User: The target is the LigA protein from an unclassified Kutzneria.

Target sequence: MSTVIAKQHYEAVLGGRVYRATRTQDPDVVNLRWTGSESPAAGFVQTAPDAYKMSVRLEELESLSLVEWRCEYRGEPFVVNGEDGDSLDVTYVGDSETKARELGMDVRERFVATGEIPRSEAVNLREVKKRYWPKGENV

Starting minibinder sequence: QEEEEEEYDEEEVSKMSDEEIAALAMRLARRRVKRLGMEDDDDAEDYIYRYAEMLYRLIRARFR

This is the structural model for those sequences.
């Protein structure tokens, strides 16, 4: 209730306004997504009763960022994929498969360790944004 | 006929360039989308990019 954790997603800024964004098969094109009763700007096409979409090229954007929530659990780093009551769904992002197993993660897929951790034991829960566009600038 | 997941020799991965690791991450992410039955989903490519980014980080952290 007190914390709203969004699943990992892209976020774009165009015309000073922030949109959810999704990547497409063309690496230079993203879809801006808008939920609401009306189109947010010229160029958006309605895709559902309360949803709109506009395809734009990266160079049209002020920015594109990957947004995710992170935390630590028992001294190890995690990305939070979502929350479920008293638990967080997480992906282990440290460098030790052995530690992931010790912490109860599912390691059946190579390189990937996922699972649940108690929400009360997660520390440094925070949103992190990594700028993907423009490239080659400070961040 | 069920195929096992592709095996990756840790020594081979440890010798990969950043570009090779990125390509591996994309390939694994596409395989995951297929396993999840998402390949026809409008958001499949977006998931591929996001999952591949995480794999890239993980592989580099563990093998470089």

All structures and binding outcomes here are computed predictions, not assay results.

True or false: relative to the starting binder, the substitution R57Y would favor binding.

Advisor: False; it is predicted to disfavor binding. In the binder's third helix, Arg57 forms a salt bridge with target Glu68, despite lying near target Arg70. The mutant cannot be placed reliably, but neutral tyrosine cannot form that bridge, which may explain the loss. The starting design remains the parent.

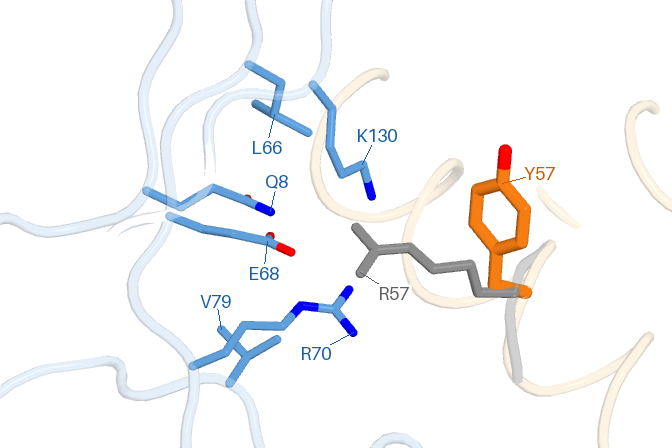
R57Y, with the old side chain gray, the new one orange and target residues blue, including Glu68 and Arg70. Each close-up shows one of several predicted models, with close polar atoms joined by dashes; the text counts only contacts that most of the models share.

User: Describe the binding consequence of I59V.

Advisor: None, by prediction. The smaller valine rests against target Phe111 from the third helix, as isoleucine does. Elsewhere, binder Glu10 loses its salt bridge to target Arg110 and binder Arg57 nears the like-charged target Lys130, at no evident net cost.

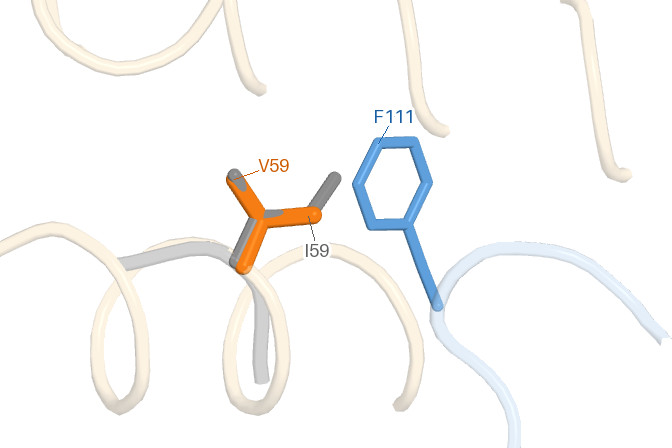
I59V beside target Phe111.

User: Does the F63Q mutant bind more tightly than the parent?

Advisor: No, predicted binding is essentially unchanged. Phe63, near the binder's end, lies against target Phe111, whereas polar glutamine finds no lasting partner. This aromatic contact seems dispensable.

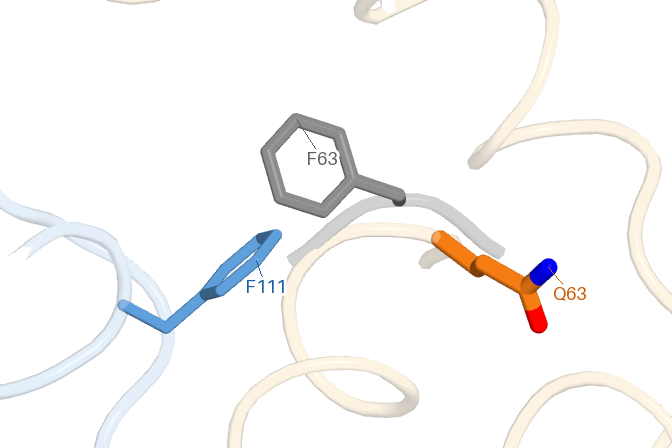
F63Q with target Phe111.

User: Does L24M bring about stronger binding?

Advisor: No; modelled binding roughly matches the parent's. Neither leucine nor methionine at this second-helix position keeps in contact with the target.

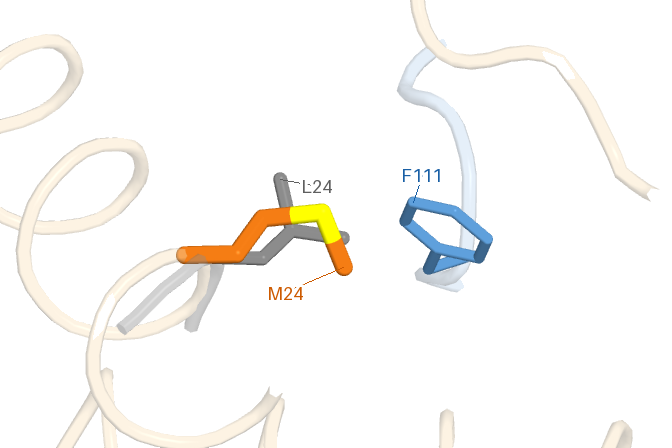
L24M with target Phe111.

User: True or false: D46E would favor binding.

Advisor: False; it is predicted to disfavor binding strongly. Asp46, in the binder's third helix, nestles against target Tyr10, Thr22 and Arg23 and hydrogen-bonds to the Arg23 backbone. Glutamate keeps the charge but adds a methylene, and the mutant has no dependable bound arrangement. The site probably requires aspartate's short reach.

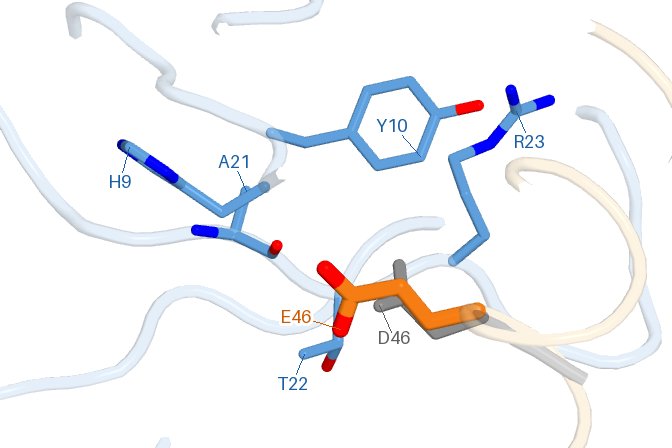
D46E laid onto the parent's pose, near target Tyr10, Thr22 and Arg23.

User: What effect does Y8I have on binding?

Advisor: None, as computed. Binder Tyr8, in the opening loop, touches target Phe111 and makes a backbone hydrogen bond to target Arg110. Isoleucine only grazes Phe111, so neither interaction appears essential.

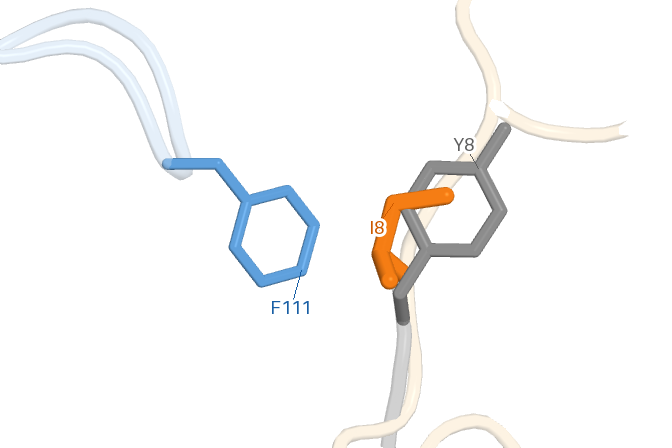
Y8I beside target Phe111.

User: Does the E5R mutant bind the target more tightly?

Advisor: No, binding is expected to stay about the same. Binder Glu5, in the same loop, only brushes target Arg108 and Arg110, and arginine makes no persistent contact. The mutant also loses the packing of binder Tyr8 against target Phe111. Position 5 seems too peripheral for charge reversal to matter.

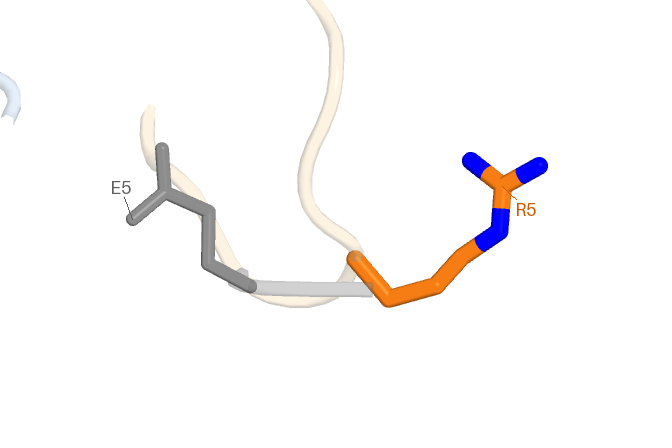
E5R, with the parent laid onto the new pose and no target residue close enough to draw.

User: Does E10I strengthen binding over the parent?

Advisor: No; the two are predicted to bind similarly. Glu10, in the binder's first helix, forms a salt bridge with target Arg110, which isoleucine scarcely reaches. The bridge as glutamate makes it apparently adds little.

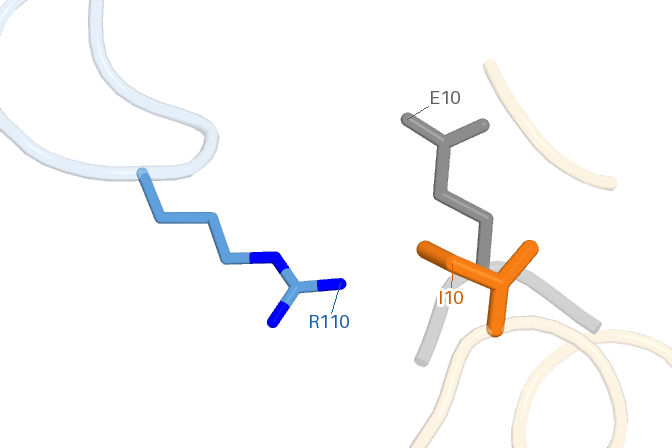
E10I with target Arg110.

User: True or false: relative to the parent, M54R would favor binding.

Advisor: False; the prediction is weaker binding. Met54, in the binder's third helix, sits against target Val79 and Thr91. Arginine instead hydrogen-bonds to the backbone of target Tyr92, Val93 and Gly94 and leans on Val93, and the binder shifts.

Binder Asp43 trades its salt bridge with target Arg33 for one with target Lys7, and binder Glu45 and Tyr49 gain contacts with target Arg23 and Thr24, respectively. Hydrogen bonds from binder Tyr8 to target Arg110 and from binder Tyr51 to target Glu109 disappear. A long, charged side chain probably fits methionine's largely nonpolar site poorly, so Met54 stays.

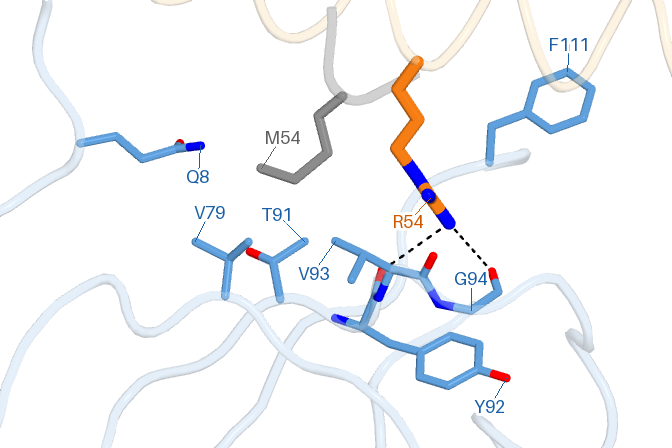
M54R among target Val79, Thr91, Tyr92, Val93 and Gly94.

User: Give the binding consequence of R62K.

Advisor: None, as modelled. Arg62, late in the binder's third helix, skims target Asp95, Glu97 and Phe111. Lysine keeps the positive charge and a faint contact with Glu97.

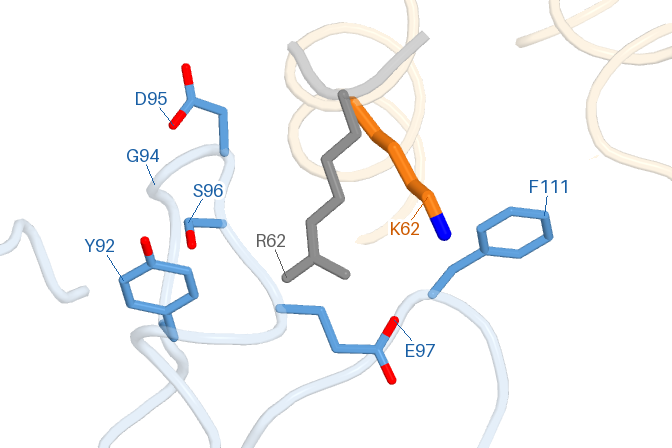
R62K near target Asp95, Glu97 and Phe111.

User: Is the L24F mutant a tighter binder than the parent?

Advisor: No, predicted affinity hardly moves. Unlike leucine, the larger phenylalanine reaches target Phe111, but binder Tyr8 loses its backbone hydrogen bond to target Arg110. These changes may cancel, or both may be minor.

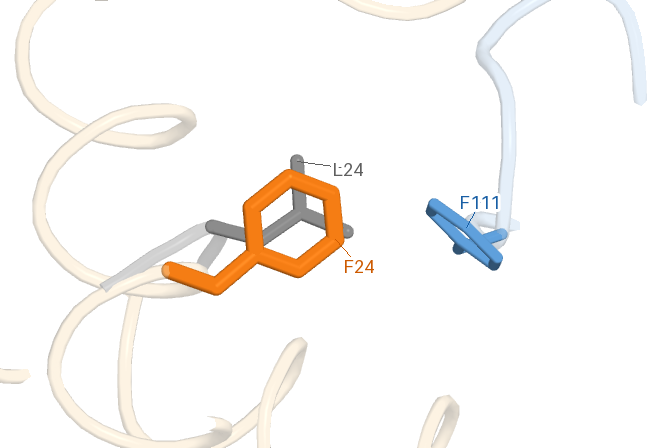
L24F beside target Phe111.

User: Does E5D produce stronger binding?

Advisor: No; computed binding is level with the parent's. The shorter aspartate gives up glutamate's marginal contacts with target Arg108 and Arg110. As with E5R, this loop position seems to contribute little.

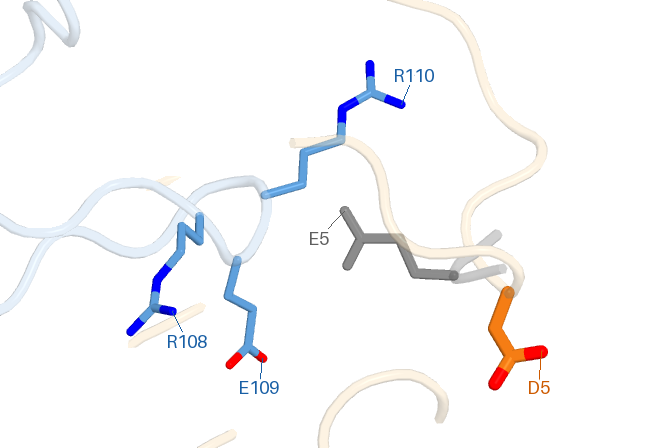
E5D with target Arg108, Glu109 and Arg110.

User: True or false: D46F would favor binding to the target.

Advisor: False; predicted binding is far weaker, and the mutant's placement is uncertain. Phenylalanine's bulky ring cannot reproduce aspartate's hydrogen bond to the target Arg23 backbone. Together with D46E, this suggests a snug site that needs a short hydrogen-bond acceptor.

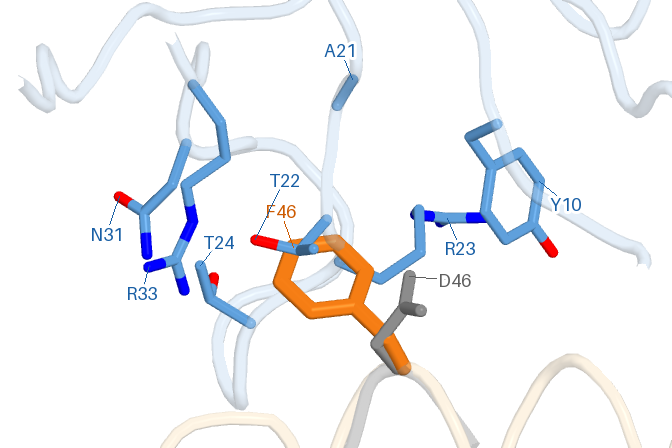
D46F laid onto the parent's pose, near target Tyr10, Thr22, Arg23 and Arg33.

User: What is the effect of R35L on binding?

Advisor: None, by prediction. Arg35, in the binder's second helix, forms a salt bridge with target Glu109, while leucine holds no contact. Binder Arg32 also pairs with Glu109 and may make the second bridge redundant.

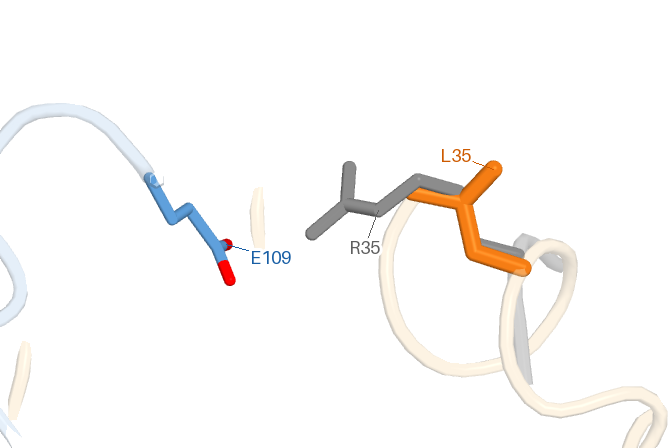
R35L with target Glu109.

User: Does the E45A mutant bind more tightly than the parent?

Advisor: Yes, it is predicted to bind more tightly. Early in the binder's third helix, alanine rests against target Thr24 and Gln25 just as glutamate does, and binder Leu58 gains contact with target Val112. Glutamate has no salt bridge here, so removing its bulk and charge may let the helix settle better. This mutant becomes the parent.

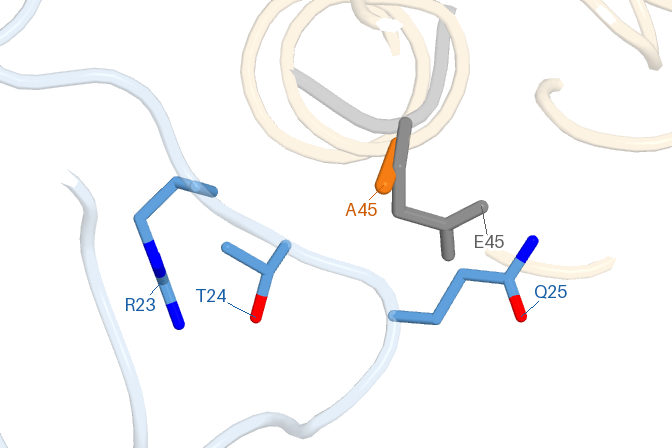
E45A beside target Arg23, Thr24 and Gln25.

User: Does D9S bring about stronger binding than this new parent's?

Advisor: Yes, stronger binding is predicted. Binder Asp9, in the loop before the first helix, has no stable target contact, and serine only brushes target Arg110. So faint a contact does not explain the gain. D9S joins E45A in the parent.

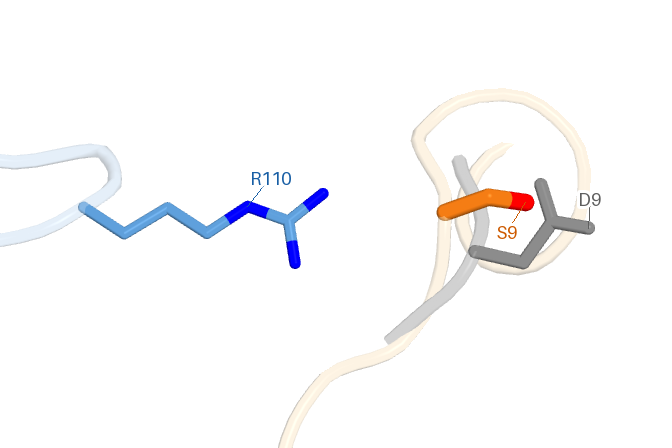
D9S with target Arg110.

User: True or false: A61Y would favor binding.

Advisor: False; it is expected to disfavor binding. Ala61, in the binder's third helix, lightly touches the target loop at Val93, Gly94 and Asp95. Tyrosine presses against Gly94, and its ring may crowd the loop. The parent keeps alanine.

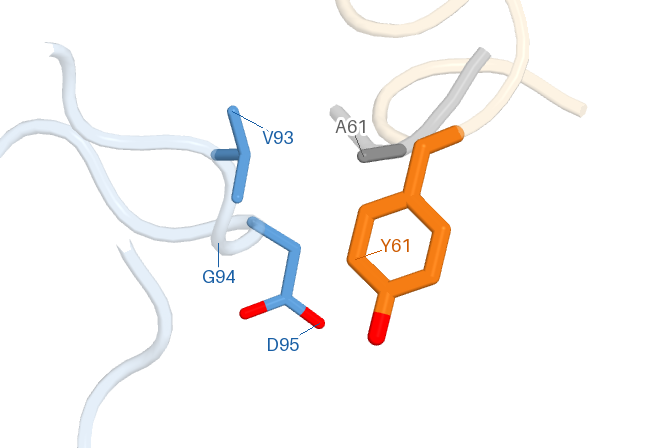
A61Y beside target Val93, Gly94 and Asp95.

User: Sum up the binding consequence of E53D.

Advisor: None, as computed. At this third-helix position, either acid contacts target Leu66 and forms a salt bridge with target Lys130. Length seems to matter much less here than at binder position 46, and Glu53 stays.

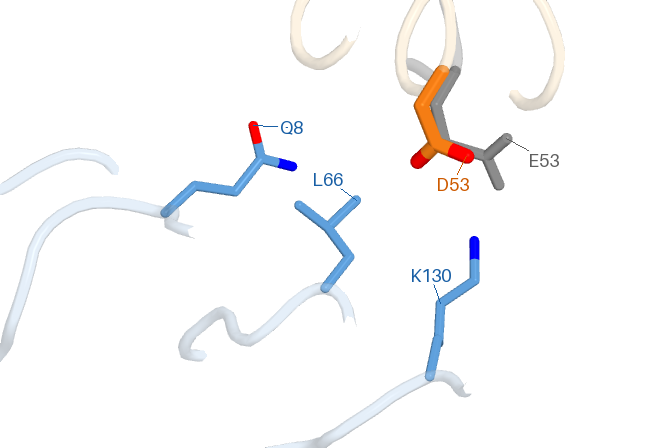
E53D with target Gln8, Leu66 and Lys130.

User: Does the E10D mutant hold the target more tightly than the parent does?

Advisor: Yes, modelled binding is tighter. In the current parent, Glu10 only grazes target Arg110, whereas aspartate forms a salt bridge with it. Binder Tyr49 also gains contact with target Pro27. Since replacing glutamate with isoleucine makes little difference in the starting design, the shorter acid may place its charge more usefully than glutamate does. E10D is kept.

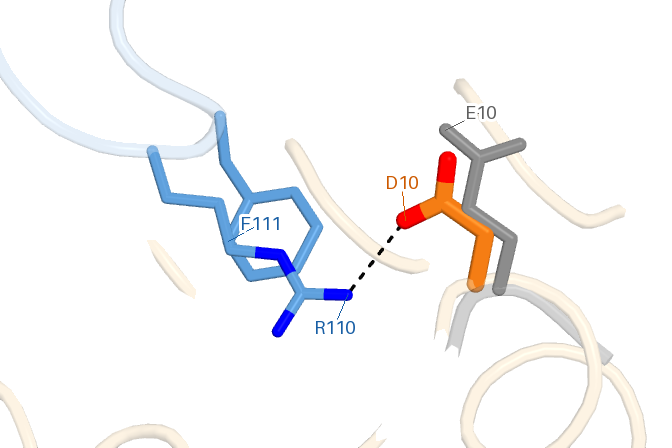
E10D near target Arg110 and Phe111.

User: Which design is best overall?

Advisor: The one combining E45A, D9S and E10D, which is predicted to bind far better than the start and has a confidently modelled interface.

Final sequence: QEEEEEEYSDEEVSKMSDEEIAALAMRLARRRVKRLGMEDDDDAADYIYRYAEMLYRLIRARFR

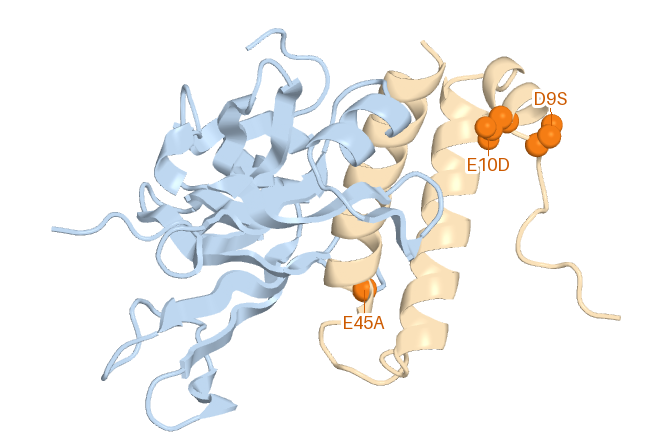
The final complex, with the target pale blue, the binder pale orange and the D9S, E10D and E45A side chains as orange spheres.

User: What does this target want from a binder?

Advisor: The predictions favor an interface carried by the binder's third helix. Its preferred side chains are a short acid, Asp46, at the target Arg23 backbone; nonpolar Met54 against target Val79; and positive Arg57 opposite target Glu68. Small alanines are favored at binder positions 45 and 61, and either acid serves at 53. Nearer the binder's start, Ser9 is favored, as is Asp10 paired with target Arg110.

Hydrophobic binder residues Leu28, Ile59 and Phe63 gather around target Phe111, while binder Arg32, Arg35 and Tyr51 engage target Glu109. Both groups tolerate some change, as single substitutions at 35, 59 and 63 suggest.

The predictions argue against a longer or bulkier residue at binder position 46, arginine at 54, and tyrosine at 57 or 61.